Biochemist: The site on this bacterial PhzF family phenazine biosynthesis protein mixes hydrophobic side chains, exposed loop backbone and acidic residues. How does a minibinder satisfy all three?

Target: MQQYPFHLVNVFAETHFGGNPLAVFPHADGLNDEQMQSIAQQFNLSETVFIFAPTDLHGTKAVANLRIFTPNYEMPLAGHPTLGSGFILKSLNDLPSQFVVNTQAKAVEIFTSNSRIQIKIQGYQAKQINADKASLAALSGINTDDFVGHAYFINSGTQQILVELTNRQALANVQIDMAKLRELNIDNPFKTTEEPSIYYWLDDGEAIHSRMFFEQNNSLVEDSGTGSACANLGAYFINQNHYPISKAIHQGDDMGRPNRLTLNVDNEQNIFVGGNVIKVGKGEFYL

Starting binder: MFRIQASDYKNKEEALALYEKLVALTVKNYKRFLRNKAKRGEPSTEEDAQEFLRMLDKDYADLEDAYKELGATEEELAEAKARHEAAKAEIRSA

Backbone model:
């Protein structure tokens, strides 16, 4: 009987039950693809990560290889799973505050400070959406006066529609018309899928408050904490020439699962997305 | 937070190698997904294939952008497109 230790963490968590859950297997050597997929299905979290000894996958010196699985398939790269894995690696090993991990897609640079983890993103595409505020209001189920400026198609790694709102009540009241969302997305020059994603945000002077919705299997789904949307917001700020900038990002409050992300954009247009990680459990998986 | 960029790679051969790895992963993922549904007694659906076809389309679009920046010829782009279409055909026939 083989035993595989695992940790349960909440990523982007400032409270014990906040954040986006993740299971991490820090010593996965010996597991095959079918076993990893079955374990991920068993856990039924958004993702489960399996950490392997490093190899020279991407031409950089990494401390580990990450394999990231949803219950249904392996992902070549994912946001909060990489952050949570970085936290676990740092907590279990004598690593510098900055190190590299491999994913299937690319090497990712991890920046740590105590329980806070960040990753760096560079490069983006942006295009202003010329839809008027009446169209955005009909799509979003809120008032024309609730919108700031124009919506944007943004892609810093995952394409999303970004929409700035004036107030938190508008954010709370969003009710998306899926047909109108799909119609808006027809002209998206960055899409590689017909399933749209939309990110609503506002800055109240103390923090940015946000909600992220996407289409999955013909249904609208809200995500509680979205690192890729935070990165796209950083890209939006670069596009608007509003940098350097440092912001606290709140997401998931209306779902009862608060996520707290950090967004930093430096003078070199590097986008840093991160948050705090809380370890909430550990165990052993028997095979 | 993922896309293939020319600056991530020394040359077009490395971009293509990553692309082929991602395609193989997607095809393997779909075949495993189908096997797992069959074990549960669940029928496959057209929507199941569509999700994986979209993943292939995304990976190809990213490769195409990187290839153009790295100086790929029209013939090399056509070969990459042929590989893309072959992978989609494999998904549809699985």
């Amino acid at each position: 009987m083989q035993q595989y230790p695992f940790h349960l963490v909440n990523v982007f968590a400032e409270t014990h039950f906040g954040g986006n859950p993740l299971a991490v297997f820090p010593h996965a050597d010996g597991l095959n693809d079918e076993q990893m997929q079955s374990i991920a299905q068993q856990f039924n979290l958004s993702e489960t990560v399996f950490i392997f000894a490093p190899t020279d996958l991407h031409g950089t010196k990494a401390v580990a290889n990450l394999r990231i699985f949803t219950p249904n398939y392996e992902m070549p790269l994912a946001g909060h799973p990489t952050l949570g894995s970085g936290f676990i690696l740092k907590s279990l090993n004598d690593l510098p505050s900055q190190f590299v991990v491999n994913t299937q897609a690319k090497a990712v640079e991890i920046f740590t400070s105590n329980s806070r983890i960040q990753i760096k993103i560079q490069g983006y595409q942006a295009k202003q959406i010329n839809a008027d505020k009446a169209s955005l209001a009909a799509l979003s189920g809120i008032n024309t006066d609730d919108f700031v400026g124009h919506a944007y198609f943004i892609n810093s790694g995952t394409q999303q529609i970004l929409v700035e709102l004036t107030n938190r009540q508008a954010l709370a009241n969003v009710q998306i018309d899926m047909a109108k969302l799909r119609e808006l997305n027809i002209d998206n020059p960055f899409k590689t899928t017909e399933e749209p994603s939309i990110y609503y945000w506002l800055d109240d002077g103390e923090a940015i408050h946000s909600r992220m919705f996407f289409e999955q299997n013909n249904s609208l789904v809200e995500d509680s904490g979205t690192g890729s949307a935070c990165a796209n917001l950083g890209a939006y700020f670069i596009n608007q020439n509003h940098y350097p900038i440092s912001k606290a990002i709140h997401q998931g409050d209306d779902m009862g699962r608060p996520n707290r992300l950090t967004l930093n954009v430096d003078n070199e247009q590097n986008i840093f997305v991160g948050g705090n990680v809380i370890k909430v459990g550990k165990g052993e998986f028997y095979l | 937070m993922f896309r293939i960029q020319a600056s991530d790679y020394k040359n077009k051969e490395e971009a293509l190698a990553l692309y082929e790895k991602l395609v193989a992963l997607t095809v393997k993922n779909y075949k495993r997904f189908l096997r797992n549904k069959a074990k549960r007694g669940e029928p496959s659906t057209e929507e199941d294939a569509q999700e994986f076809l979209r993943m292939l389309d995304k990976d190809y679009a990213d490769l195409e952008d990187a290839y153009k920046e790295l100086g790929a010829t029209e013939e090399e782009l056509a070969e990459a497109k042929a590989r893309h279409e072959a992978a989609k055909a494999e998904i549809r026939s699985a």

Structural biologist: It uses an N-terminal loop and two helices. None of these binders has been made or assayed, so structures and outcomes alike are predictions.

Biochemist: What happens with Phe2 to Asn in the loop, plus Glu51 to Asp in helix 2?

Structural biologist: Computed binding goes down. Phe2 lies against target Leu77 and Ala105 and shares a backbone hydrogen bond with Gly157, whereas Asn only grazes the area. The shorter Asp loses Glu51's hydrogen bond to target Tyr73. Either loss could be responsible.

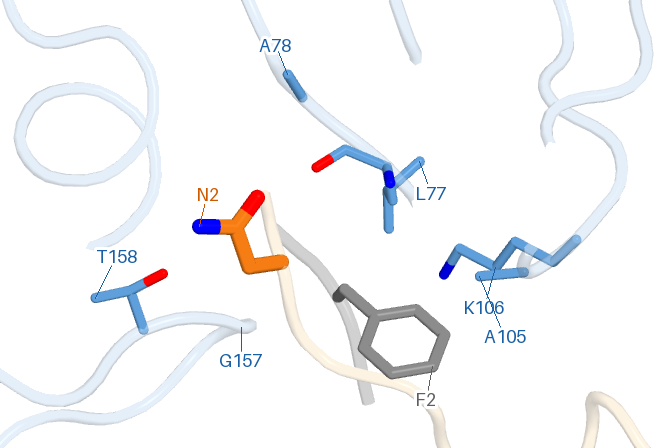
Phe2 to Asn near target Leu77, Ala105 and Gly157, with the old side chain gray, the new one orange and target residues blue. The close-ups each come from a single predicted structure, whose polar contacts are dashed; the description keeps to bonds found in a majority of the models.

Biochemist: And Phe33 to Ile, in helix 1?

Structural biologist: It comes out far behind in the prediction. Both side chains touch target Asn72, but binder Arg32 loses its salt bridge to target Asp33. The flat ring may seat the helix better, though the contacts hardly explain so large a drop.

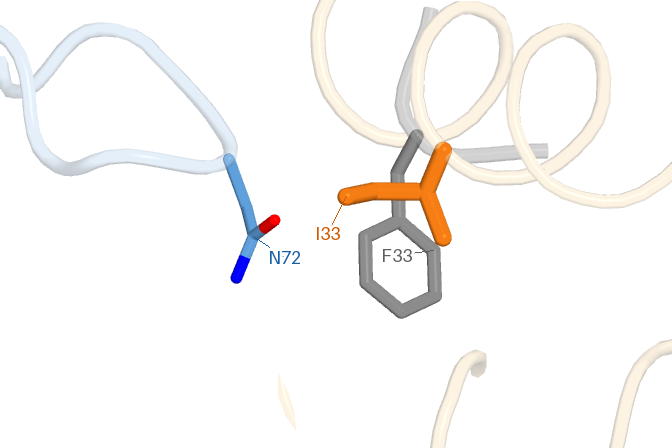
Phe33 to Ile beside target Asn72.

Biochemist: What about Arg35 to Glu, on the same helix?

Structural biologist: That mutant is less likely to bind, by the model. The salt bridges from both Arg35 and binder Arg32 to target Glu34 disappear, probably because acid now faces acid.

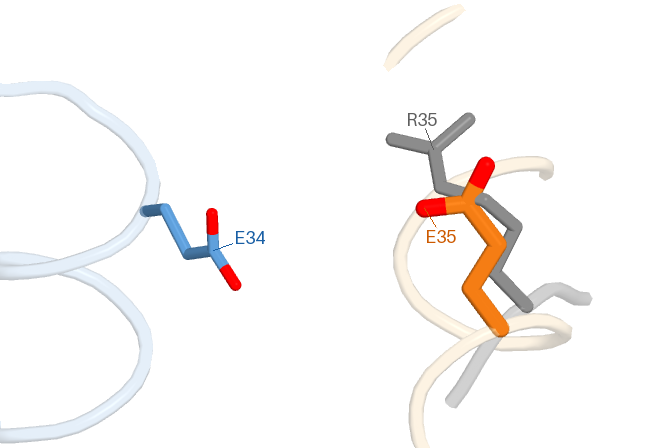
Arg35 to Glu beside target Glu34.

Biochemist: Suppose we change Glu51 to Arg.

Structural biologist: Computed binding falls sharply. Like Asp, Arg misses the hydrogen bond to target Tyr73 and only brushes Asn217. This position seems to need both a hydrogen-bond acceptor and glutamate's reach.

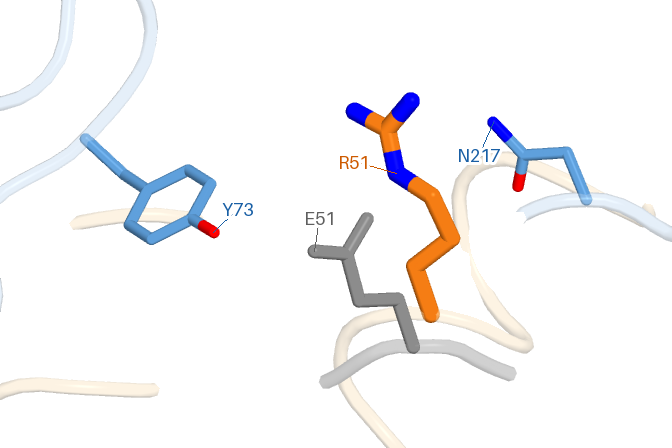
Glu51 to Arg near target Tyr73 and Asn217.

Biochemist: How does Leu25 to Val fare, in helix 1?

Structural biologist: The prediction puts it behind. Leucine rests on target Glu74 and Pro76, while valine, apparently too short to reach them, just skims Gln104.

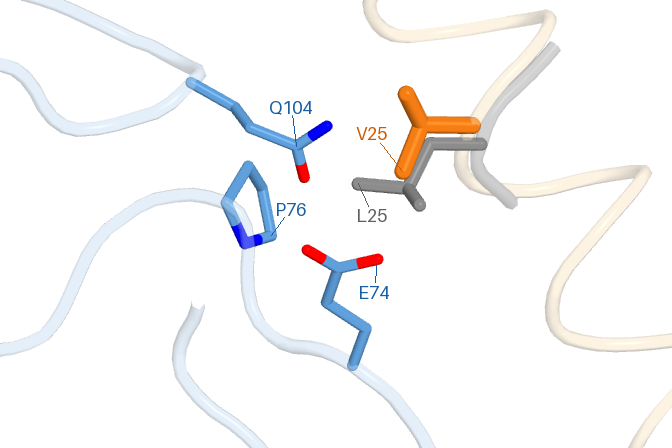
Leu25 to Val near target Glu74, Pro76 and Gln104.

Biochemist: And Met1 to His, at the tip of the loop?

Structural biologist: By the model, binding is less likely. Methionine nestles among target Gly79, Ile119, Ile121, Gly227 and Ser228. Histidine keeps the backbone hydrogen bond to Thr158 but lies against Met75 instead, and the binder shifts position. That hollow may suit a flexible, nonpolar chain.

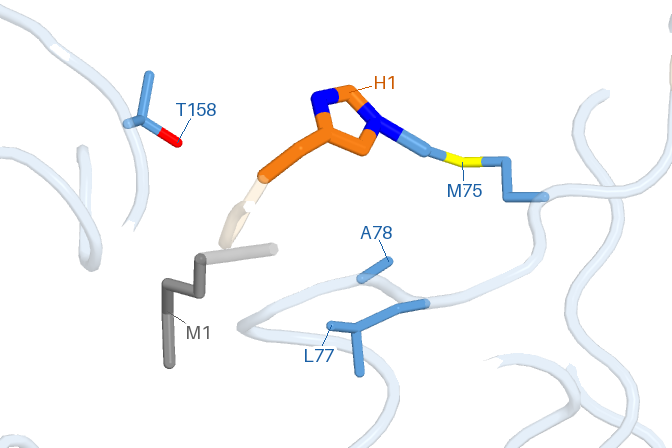
Met1 to His near target Met75, Leu77 and Thr158, with the old binder laid onto the new pose.

Biochemist: What does Phe2 to Tyr do?

Structural biologist: Computed binding goes up, and this mutant becomes the working design. Tyrosine keeps the contacts with target Leu77, Ala105 and Gly157 and adds Pro76. A slightly longer aromatic side chain plausibly covers this hydrophobic patch more fully.

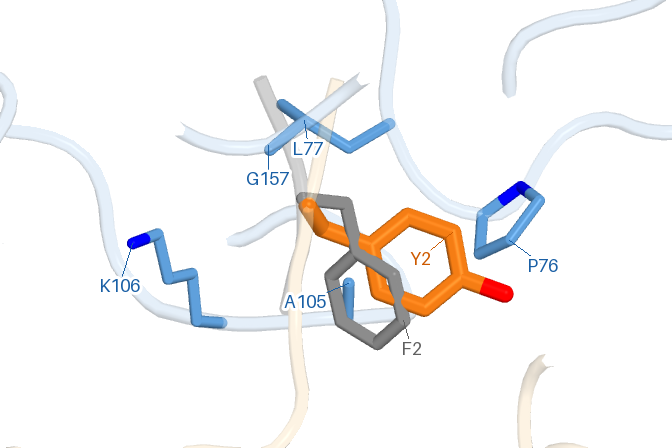
Phe2 to Tyr with target Pro76, Leu77, Ala105 and Gly157.

Biochemist: With Tyr2 in place, what about Arg32 to Lys in helix 1?

Structural biologist: It lands far behind in the prediction. Arginine forms a salt bridge with target Asp33 and leans on Glu34 and Gln37, of which lysine keeps only Gln37. Binder Tyr2 also loses its bond to target Gly157. Charge is unchanged, so arginine's reach and broad guanidinium group probably matter.

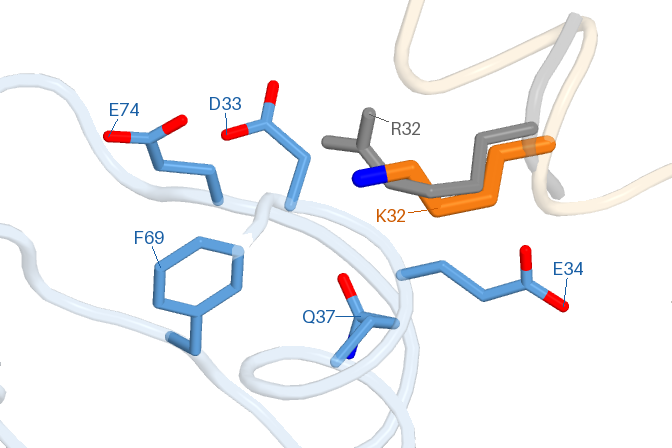
Arg32 to Lys near target Asp33, Glu34 and Gln37.

Biochemist: Take Leu18 to Phe in helix 1 together with Met55 to Val in helix 2.

Structural biologist: That mutant is much less likely to bind, by the model. Phe18 retains leucine's contact with target Ala105 and adds Gln104, but Val55 loses methionine's hold on Tyr73. That loss is a plausible cause, though the pair doesn't isolate it.

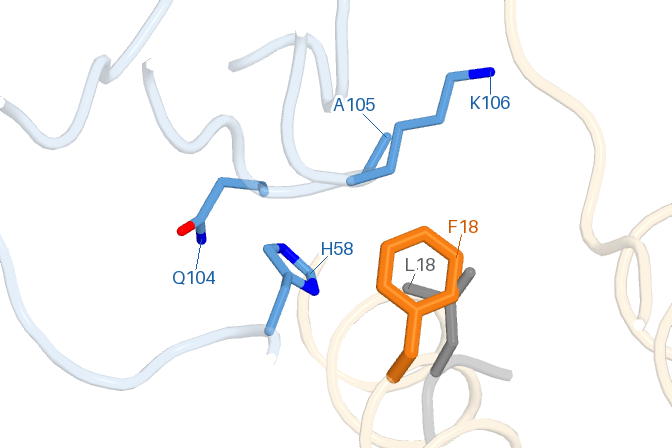
Leu18 to Phe beside target Gln104 and Ala105.

Biochemist: And Met1 to Arg, with Glu47 to Gly in helix 2?

Structural biologist: Computed binding drops steeply. Arg1 gives up methionine's hollow and the backbone bond to target Thr158, and binder Tyr2's bond to target Gly157 goes too. Position 47 has no lasting target contact either way. Charge may suit the hollow poorly, but glycine could also loosen the helix.

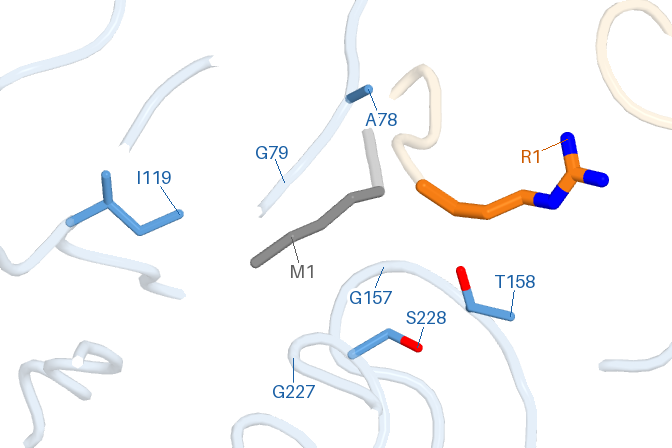
Met1 to Arg near target Gly79, Thr158, Gly227 and Ser228.

Biochemist: What comes of Asn36 to Phe, in helix 1?

Structural biologist: It comes out ahead in the prediction and joins Tyr2 in the working design. Asparagine scarcely reaches target Glu34 and Gln37, whereas the ring lies across both, plus Ser38 and Gln41. Even a polar helix offers carbon surface, which the ring presumably covers.

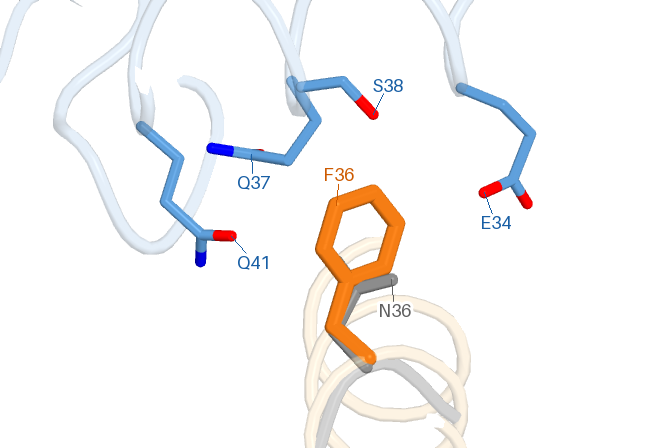
Asn36 to Phe against target Glu34, Gln37, Ser38 and Gln41.

Biochemist: How about Arg3 to Gln in the loop, with Arg54 to Leu in helix 2?

Structural biologist: Computed binding declines. Arg3 rests against target Gln125, Asn155 and Gly157, while Gln3 hydrogen-bonds to Asn155 and, backbone to backbone, Gly157. Leu54 forfeits the salt bridge to target Glu195 and most contact with Thr193. Those losses may outweigh the new bonds, but the changes can't be separated.

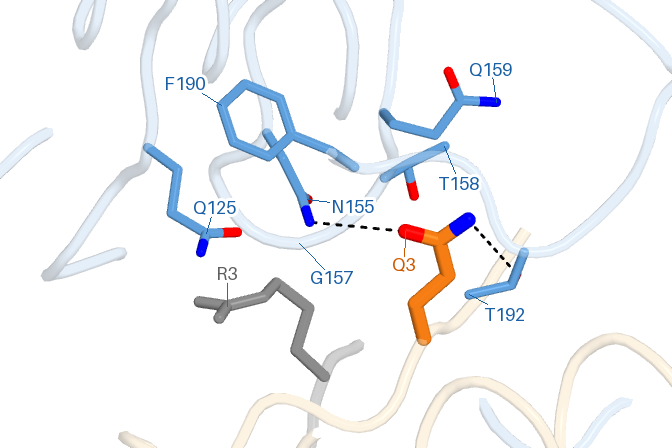
Arg3 to Gln near target Gln125, Asn155 and Gly157.

Biochemist: And Leu22 to Met, in helix 1?

Structural biologist: The prediction is about level, so Leu22 stays. Methionine keeps target Pro76 and adds Gln104 and Ala105, while binder Lys39 loses a salt bridge to target Glu34. Touching more residues brings no clear predicted gain here.

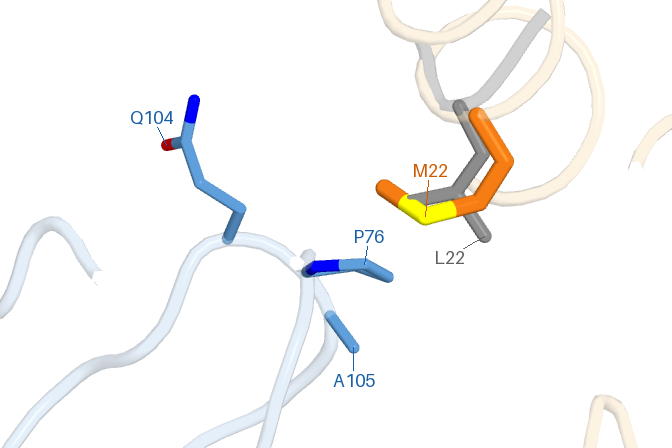
Leu22 to Met near target Pro76, Gln104 and Ala105.

Biochemist: What does Leu18 to Phe do alone?

Structural biologist: It comes out behind in the prediction. Either residue touches target Ala105, so the bulk adds no partner, and binder Lys39's salt bridge is lost here too. The local contacts don't explain the decline, but Phe18 may have contributed to the earlier drop with Val55.

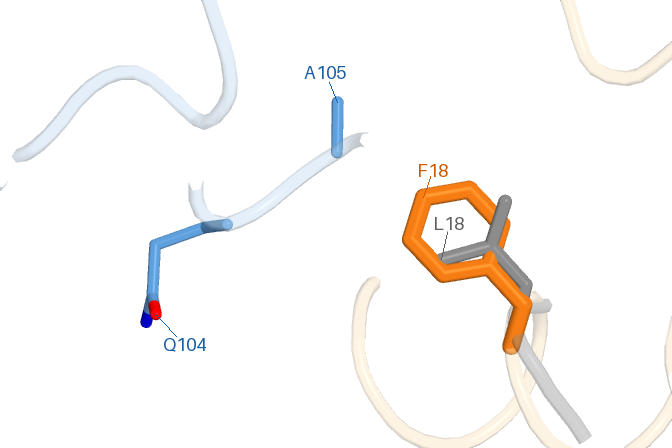
Leu18 to Phe near target Gln104 and Ala105.

Biochemist: And Arg3 to Tyr with Leu18 to Gln?

Structural biologist: This mutant is more likely to bind, by the model, and becomes the working design. Tyr3 leaves arginine's partners for target Pro76, Leu77 and Ala105. Binder Tyr2 moves off Pro76 and Leu77 and hydrogen-bonds with target Lys106 and the backbone of Asn155. Gln18 replaces leucine's nonpolar contact with hydrogen bonds to the backbone of target Gln104 and Ala105. Either change, or both, could account for the gain.

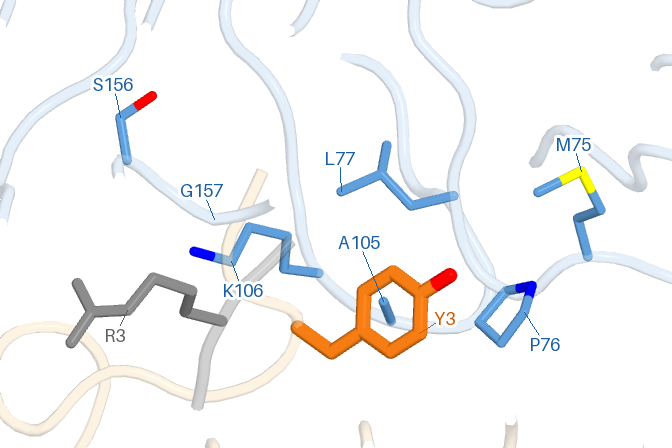
Arg3 to Tyr near target Pro76, Leu77 and Ala105.

Biochemist: Which design is best overall?

Structural biologist: The one carrying Tyr2, Tyr3, Gln18 and Phe36. It comes out far ahead of the start in the prediction, with a confidently modelled interface.

Final binder: MYYIQASDYKNKEEALAQYEKLVALTVKNYKRFLRFKAKRGEPSTEEDAQEFLRMLDKDYADLEDAYKELGATEEELAEAKARHEAAKAEIRSA

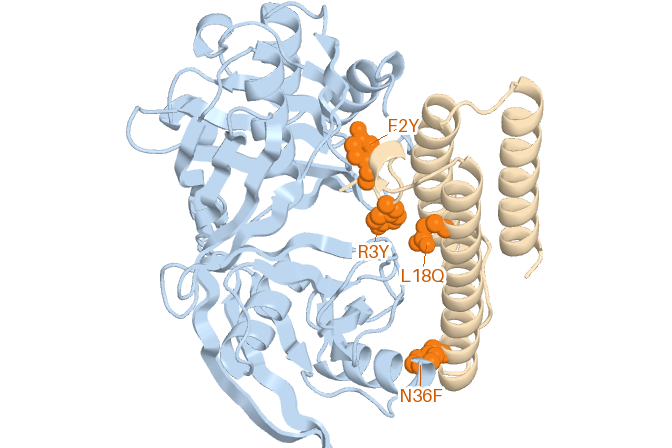
The final complex, with the target pale blue, the binder pale orange and side chains that differ from the start as orange spheres.

Biochemist: So what does this target want from a binder?

Structural biologist: In the binder's loop, the predictions favor flexible, nonpolar Met1 near target Ile121 and an aromatic ring over target Pro76, Leu77 and Ala105, supplied by Tyr2 or, once Gln18 is also present, Tyr3. Along helix 1, they favor Leu or Met at 22 and Leu25 against target Pro76, Arg32 and Arg35 facing target Asp33 and Glu34, and phenylalanines at 33 and 36. In helix 2, they favor Glu51 bonded to target Tyr73 and, less certainly, Met55 against that ring and Arg54 paired with target Glu195.

They disfavor polar replacements for binder Met1, Phe at 18, a shorter side chain at 25, Lys at 32, Ile at 33, and reversed charge at 35 or 51.